# Substitutions in a minibinder against Bacillales DNA polymerase III

The site on this target, a DNA polymerase III sequence from Bacillales that may represent a single domain, posed a mixed chemical problem. Aromatic and aliphatic side chains lay among acidic and polar ones, so a binder had to cover nonpolar surface without leaving buried charges unpaired.

Target sequence: MFLYHMVIHNNIFENISPQIVLKEGLNYKTSTKWYSKSANLFPDLTERFRPANLPKWIDFEVAFGVDLEVDESPHYRFPVFSDKILVFNRDISSDLFAYIEDMYDGGKGRIIEGLPSKEDLMKNYWASMNTLEDYLNNKPFNNPEVYIFEQVPAKLIDYIE

Starting minibinder, 64 residues: MTREEREEYKEDIQEIIELIARLGQSERYIQRVRNELEDALENGGDLEHLFDKYPFILFLANNR

In silico complex, binder last:
């Protein structure tokens, strides 16, 4: 099974050179900056509702995002090689964006009609956590946000143009 | 607004929507943003503010 990491270009963000990624590997320092880390939208809430006794390797500061499928180039491709992969429900984190948007527009980010509270969204985000194996077997939601919590070695990476 | 200006804004709207979709956001979120951008276009809203907002928020979400 392969995982994918998209190279997303736009007029706002620069990406690390593919030559650097192919030499050093993929990690939180060399990954595409556009990749979703919805766990970082409200870091204090993420920490507040973190389940007790989770392994220390579950650390969103060193995680980076990947996809289970890809339909465009350029991207990196590599085999599944690690058990340090977790899947969360991206639909929940997309609702958290509404609070960020309210704050961007000068609001207080407290209440948005028709949405759960930020606290409830973060609790539900943590509750959506799956191993990659469990997600693939059960498919409990349609929009997976997938994190890897360790470096992908350069030798495993193909750059697809 | 002129016809040319309207077409340019429609292209910019489509670029924002494609960016959000490529970043894996939910269909509900994509539709909400599309509705907001299209409403601003039709009813004289502040499109330039919105064109700054969405790429910036998505950038912040991905960079601490």
């Amino acid at each position: 099974m392969f995982l994918y990491h998209m190279v997303i270009h736009n007029n706002i963000f620069e990406n690390i050179s593919p030559q650097i990624v192919l030499k050093e590997g993929l990690n939180y320092k060399t990954s595409t900056k556009w990749y979703s880390k919805s766990a970082n939208l409200f870091p204090d809430l993420t920490e507040r509702f973190r389940p007790a006794n989770l392994p220390k390797w579950i650390d969103f500061e060193v995680a980076f995002g990947v996809d289970l499928e890809v339909d465009e180039s350029p991207h990196y491709r590599f085999p599944v090689f690690s058990d340090k992969i977790l899947v969360f429900n991206r639909d929940i984190s997309s609702d958290l964006f509404a609070y960020i948007e309210d704050m961007y527009d000068g609001g207080k980010g407290r209440i948005i009609e028709g949405l759960p509270s930020k606290e409830d969204l973060m609790k539900n985000y943590w509750a959506s956590m799956n191993t990659l194996e469990d997600y693939l077997n059960n498919k409990p939601f349609n929009n997976p946000e997938v994190y890897i919590f360790e470096q992908v070695p350069a030798k495993l990476i193909d750059y697809i143009e | 607004m002129t016809r040319e200006e309207r077409e340019e804004y429609k292209e910019d709207i489509q670029e924002i929507i494609e960016l959000i979709a490529r970043l894996g956001q939910s269909e509900r979120y994509i539709q909400r943003v599309r509705n907001e951008l299209e409403d601003a276009l039709e009813n004289g809203g502040d499109l330039e503010h919105l064109f700054d907002k969405y790429p910036f928020i998505l950038f912040l979400a991905n960079n601490r």

All structures and changes in binding were computed predictions, not laboratory measurements. Each variant was made from the best design at that point, called the parent, and compared with it. All substitutions were in the binder.

## P55G

Following P55G, the complex showed unchanged predicted binding. Glycine frees the backbone from proline's ring constraint, but with either residue at this helix 3 position, the binder could not be placed reliably on the target. The starting design remained the parent.

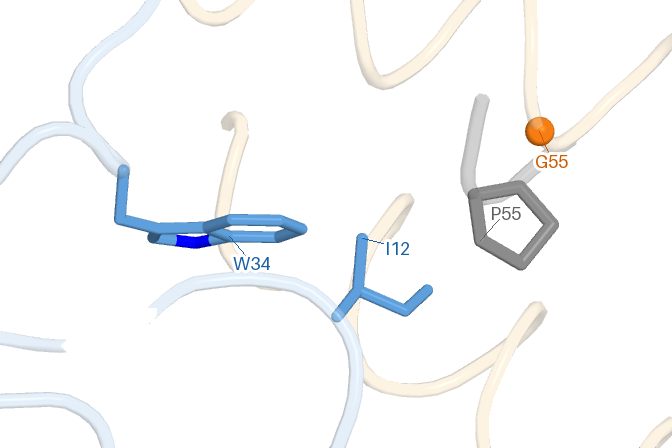
P55G near target I12 and W34, with the old side chain in gray, the new one in orange and target residues in blue. In every panel, a dashed line is a polar contact in that particular model; the text goes by what most predictions agree on, which may be fewer bonds.

## L41F

With the parent as the baseline, L41F kept predicted affinity about level. A larger, aromatic side chain in helix 2 left the binding mode unresolved, and it was not retained.

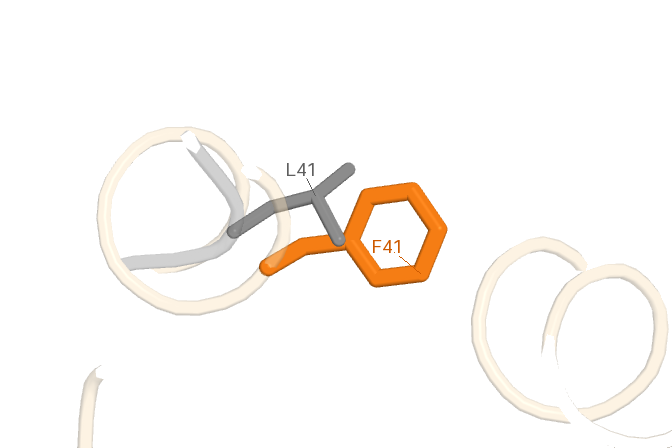
L41F in the binder, with no target residue close enough to be drawn.

## R22K, F59L, A61W and N63I

The binder with R22K, F59L, A61W and N63I was predicted to be a comparable hit to the parent. Exchanging one basic residue for another in helix 1 and redistributing nonpolar bulk in helix 3 produced no dependable interface. The set was dropped.

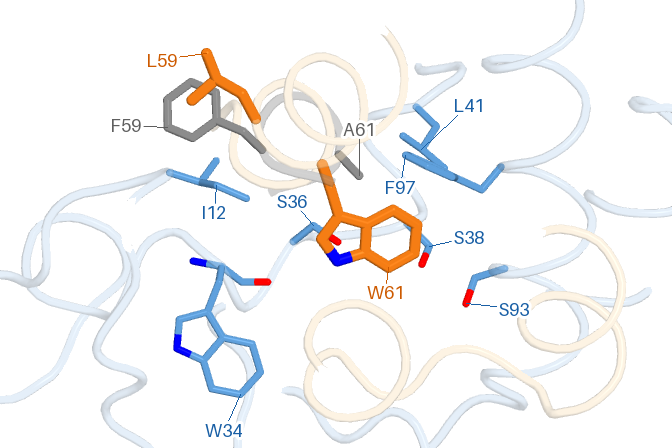
A61W and F59L with target I12, W34, S36, S38, L41, S93 and F97.

## Y29W in the starting design

Y29W was modelled as a probable impairment. It replaced a phenol in helix 2 with a larger indole, but neither design docked with any certainty, so contacts could not explain the decline. Tyrosine was kept.

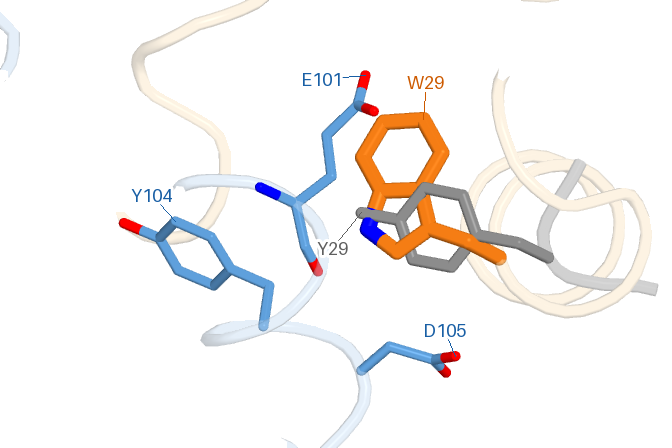
Y29W with target E101, Y104 and D105, the old binder superimposed on the new pose.

## D12I, E36K, P55G and N63H

Following D12I, E36K, P55G and N63H, the complex showed improved predicted binding. The binder now had a defined position, in which K36 of helix 2 formed a salt bridge with target E101. Binder I12 in helix 1 and G55 in helix 3 made no consistent target contact, and H63, also in helix 3, only grazed target N40.

The charge reversal at position 36 plausibly turned repulsion from an acidic surface into attraction, although no variant isolated it. All four substitutions passed into the new parent.

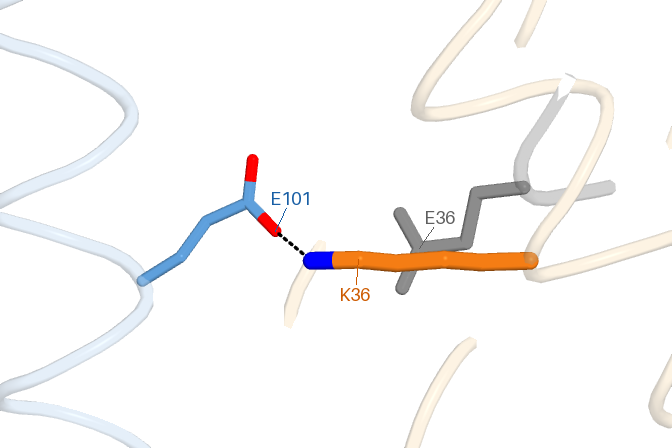
E36K with target E101.

## I20L

Relative to this parent, I20L raised predicted affinity by a large margin. In helix 1, isoleucine had only brushed target W34, and leucine had no persistent target contact, yet the binder changed position. Binder L19, L23 and L58 left target W34, while binder L23, S26 and Y29 gained packing against target I8, D91 and A98, respectively.

Leucine lacks isoleucine's branch next to the backbone and generally suits helices better. It may have acted indirectly, by altering how the binder's helices fitted together. This variant became the parent.

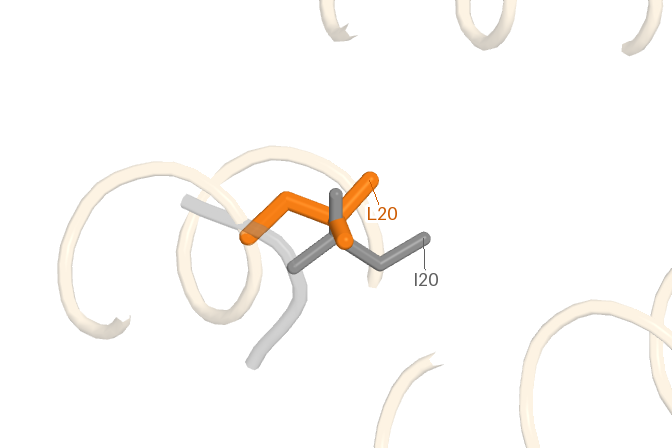
I20L, with no target residue near enough to be shown.

## L23R, Y29Q, V33L and R64Q

The binder with L23R, Y29Q, V33L and R64Q was predicted to be a far weaker hit than the parent. Previously, binder L23 had rested against target I8, and binder Y29 had lain across target S94, F97, A98 and E101, hydrogen bonding to the last. Binder V33 in helix 2 and the terminal R64 had made only marginal contacts.

The variant had no reliable binding mode. Losing the leucine and tyrosine packing was a plausible cause, but the four effects could not be separated. None was carried forward.

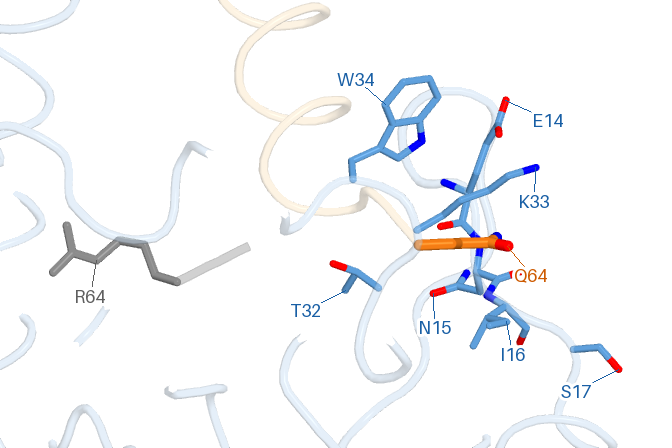
R64Q with target E14 to S17 and T32 to W34, the variant superimposed on the parent's pose.

## L23K

L23K was modelled as a probable large impairment. The helix 1 leucine had packed against target I8, whereas lysine lay against target W34 and hydrogen bonded to its backbone and to target S36. The binder shifted, losing packing against target D91, A98 and F97 while gaining some against S94 and I100.

The charged amine may have favored polar partners over the nonpolar I8, drawing the binder out of a better arrangement. Leucine was retained.

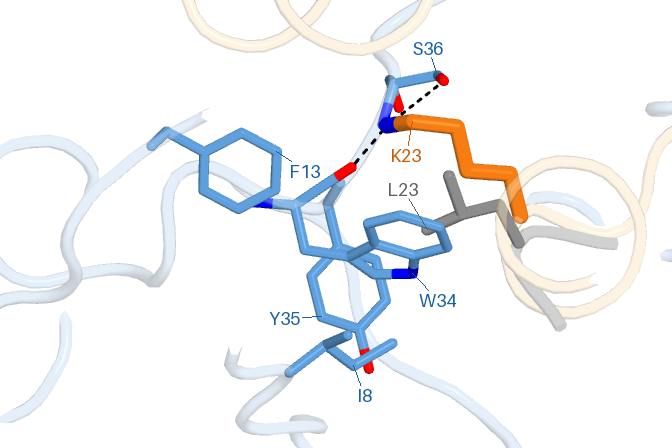
L23K with target I8, F13, W34, Y35 and S36.

## Y54L

Following Y54L, the complex showed greatly impaired predicted binding. The helix 3 tyrosine had both packed against and hydrogen bonded to target E101. Leucine, shorter and without a hydroxyl, held no stable target contact.

The binder also moved, separating its L19, L23 and L58 from target N10, I8 and I12, respectively, although backbone hydrogen bonds formed elsewhere. Tyrosine thus appeared to help orient the whole interface, and it was kept.

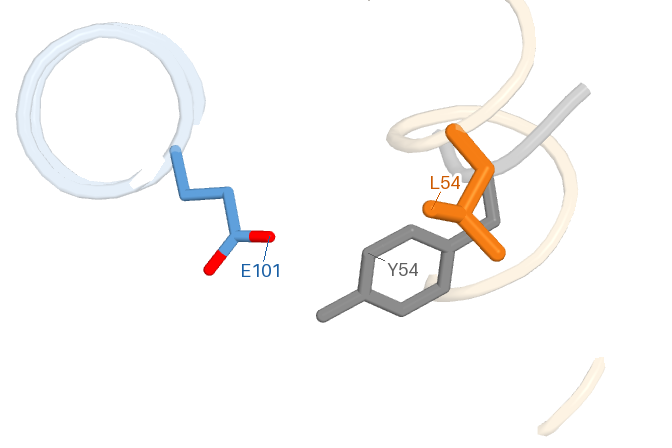
Y54L with target E101.

## V33H

Compared with the parent, V33H sharply lowered predicted affinity. The helix 2 valine had scarcely reached target E101, yet with histidine the binder could no longer be docked reliably. So light a contact did not explain the loss, though a larger, polar ring may have disturbed packing within the binder. The variant was discarded.

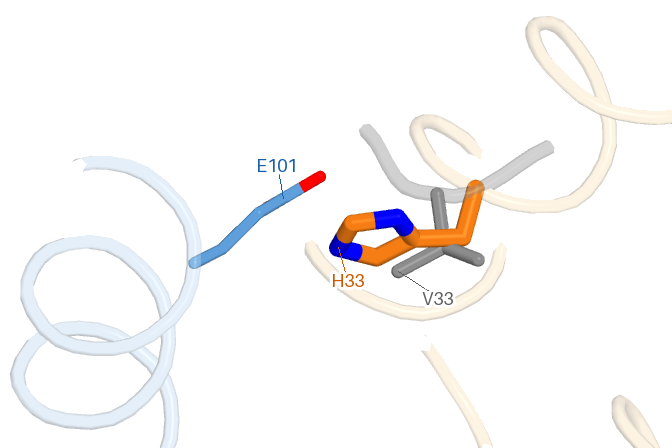
V33H with target E101.

## L23V

The binder with L23V was predicted to be a weaker hit than the parent. Where leucine had packed against target I8, valine only skimmed target I8 and R90. Valine preserved nonpolar character but was a carbon shorter, suggesting that reach also mattered at this helix 1 position. The parent was unchanged.

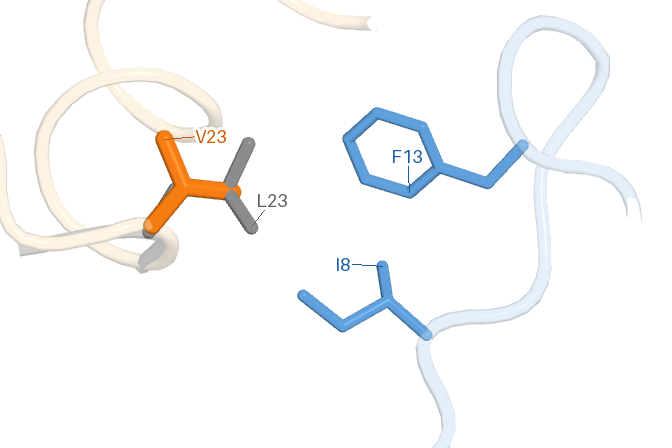
L23V with target I8 and F13.

## D52Y

D52Y was computed to be a probable large impairment. Both aspartate and tyrosine made only glancing contact with target Y104 from helix 3, so the local contacts offered no explanation.

The binder nevertheless repositioned. Its N62 gained packing against target K33 and W34, while its L23 left target I8, its Y29 stopped packing against target E101, and its H49 lost a hydrogen bond to target D105. Aspartate was retained.

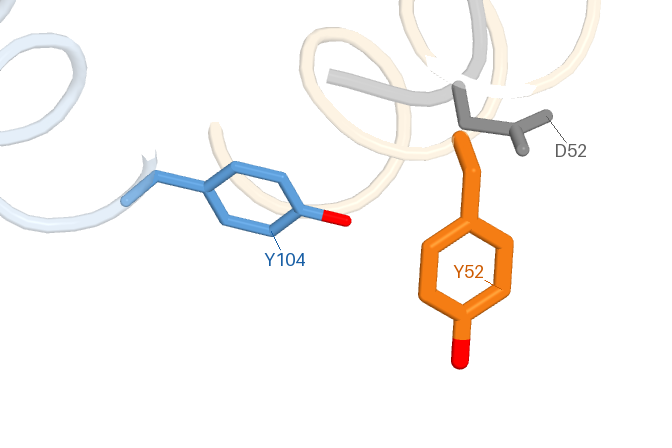
D52Y with target Y104.

## A61E

Following A61E, the complex showed much poorer predicted binding. The helix 3 alanine had sat against target F97, and glutamate kept that contact while extending to target S36. Elsewhere, binder R22 exchanged a hydrogen bond to target S73 for a salt bridge with target E72, and binder Y29 and L60 lost packing against target S94 and L41, respectively.

Removing water from a carboxylate beside an aromatic ring is costly, which may have outweighed the added contacts. Alanine was kept.

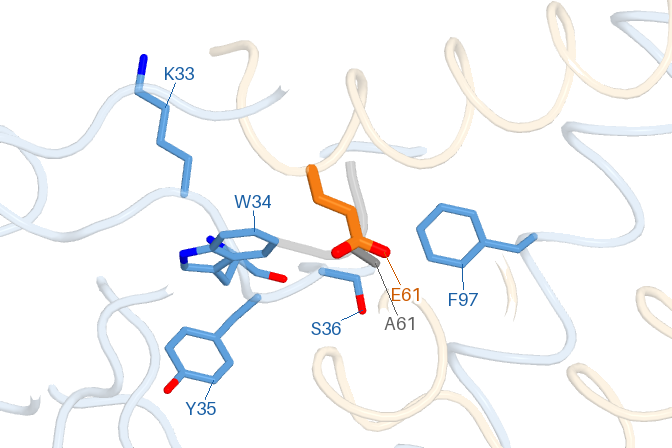
A61E with target K33, W34, Y35, S36 and F97.

## K53H

With the parent as the baseline, K53H lowered predicted affinity substantially. The helix 3 lysine had lain along target E101, Y104 and D105, forming salt bridges with both acids. Histidine kept only the packing against Y104, and as the binder shifted, its H49 lost contact with target Y104 and D105.

Being shorter and mostly uncharged at neutral pH, histidine probably could not link the two carboxylates. A new salt bridge from binder K36 to target D105 apparently did not compensate, and the variant was set aside.

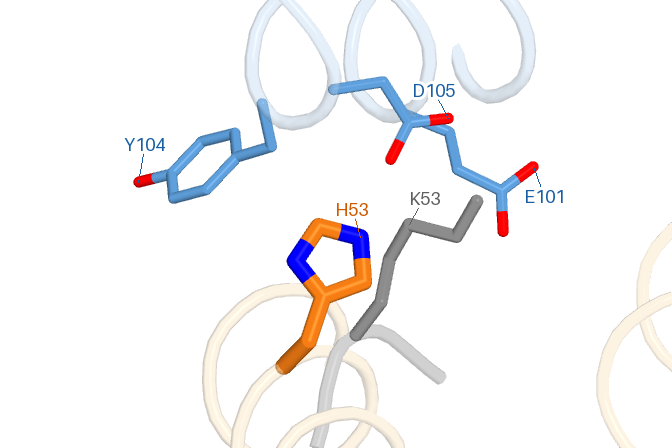
K53H with target E101, Y104 and D105.

## Y29W in the I20L background

The binder with Y29W was again predicted to be a weaker hit than its parent. Tryptophan preserved the hydrogen bond to target E101 and the packing against target F97, A98 and E101, but no longer covered target S94. Binder F59 and L60 lost packing against target W34 and F97, respectively, although binder L23 and R64 gained contacts.

The indole thus reproduced much of tyrosine's chemistry, but its larger shape seemed to fit less well. Tyrosine stayed in place.

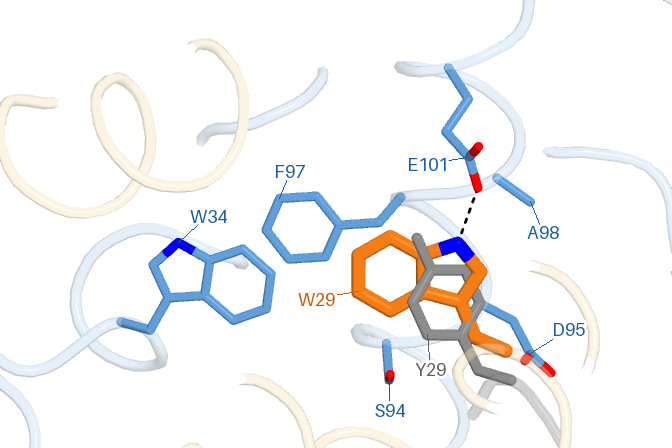
Y29W with target W34, S94, D95, F97, A98 and E101.

## L23F

L23F was modelled as a probable severe impairment. Phenylalanine maintained leucine's contact with target I8 and also reached target F13 and W34, but binder Y29 lost its packing against target A98, as did binder F59 against target W34.

The ring may have gained local contact at the expense of fit elsewhere. Together with the lysine and valine variants, this suggested a preference for a nonpolar side chain of leucine's size, and L23 was retained.

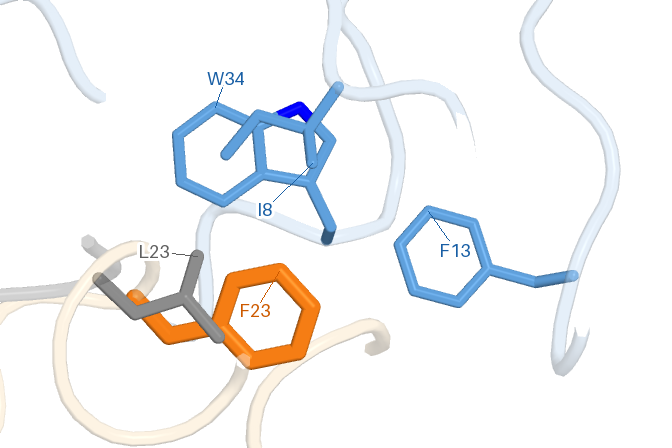
L23F with target I8, F13 and W34.

## K53N

Following K53N, the complex showed strongly impaired predicted binding. Asparagine hydrogen bonded to the backbone of target Y104 but could not replace the salt bridges to target E101 and D105. As with histidine, the binder moved, its H49 disengaged from target Y104 and D105, and its K36 paired with D105.

Both replacements pointed to a need for lysine's length and positive charge, beyond polarity alone. The parent kept K53.

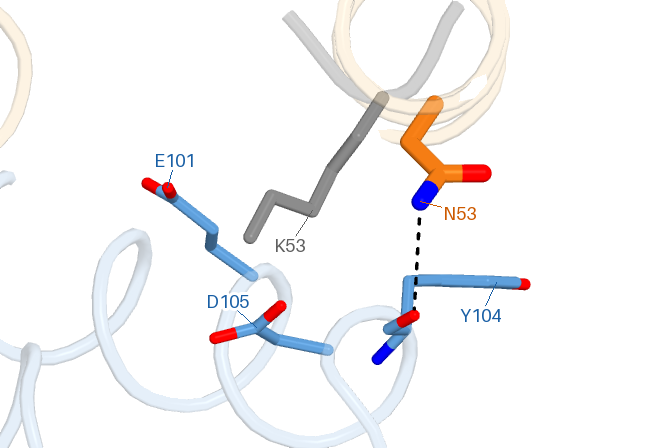
K53N with target E101, Y104 and D105.

## H63N

Relative to the parent, H63N raised predicted affinity. Histidine, at the end of helix 3, had lightly touched target T32, W34, Y35, S38 and A39, and asparagine remained just within reach of T32, Y35 and A39. The neighboring binder R64 gained a hydrogen bond to the backbone of target A39, while binder F59 lost packing against target W34.

The smaller residue may have let the terminus settle against this target loop. The substitution was retained, restoring the starting residue and suggesting that N63H had not driven the earlier group's gain.

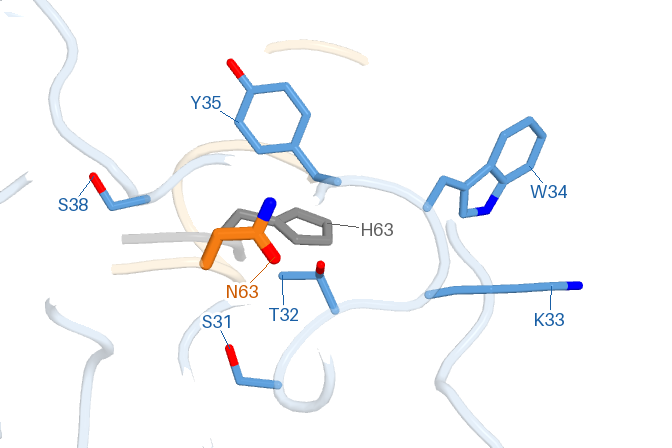
H63N with target S31, T32, K33, W34, Y35 and S38.

## The design with D12I, I20L, E36K and P55G

The H63N variant was the best design overall. It differed from the start by D12I, I20L, E36K and P55G, had a confidently modelled interface, and was predicted to bind far better.

Final sequence: MTREEREEYKEIIQEIIELLARLGQSERYIQRVRNKLEDALENGGDLEHLFDKYGFILFLANNR

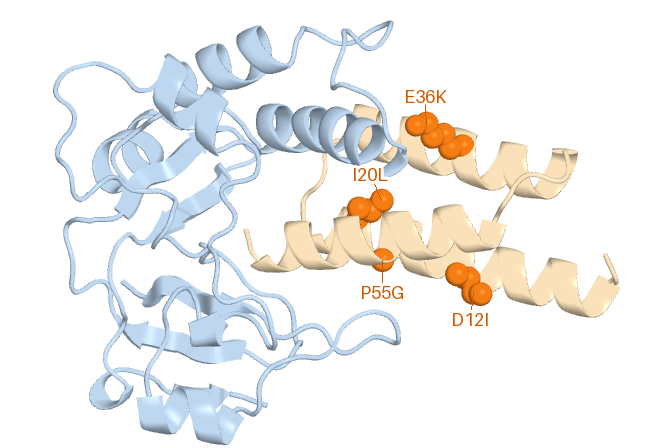
The whole final complex, with the target in pale blue, the binder in pale orange and side chains that differ from the start as orange spheres.

## What the predictions favored at this site

The predictions favored basic residues and hydrogen bond donors facing the target's acidic helix. Binder K53 bridged target E101 and D105, binder K36 paired with E101, and binder Y29 and Y54 each combined packing with a hydrogen bond to that same glutamate. Binder R28 and H49 added polar contacts to target D95 and D105, and binder R64 engaged target Y125, E145 and Y147, although none of these three was varied alone.

The nonpolar contacts appeared to depend on fit. Leucine was favored at binder position 23, against target I8, and alanine over glutamate at position 61, where it joined binder Y29, I57 and L60 around target F97. Leucine at binder position 20 and valine at 33 were also preferred despite making little or no target contact.

The predictions argued against shorter, neutral residues at binder position 53, charge or a change of size at 23, a larger ring at 29, loss of the phenol at 54, and an acid beside target F97. They also disfavored the rings tried at binder positions 33 and 52, even though the original side chains there scarcely met the target.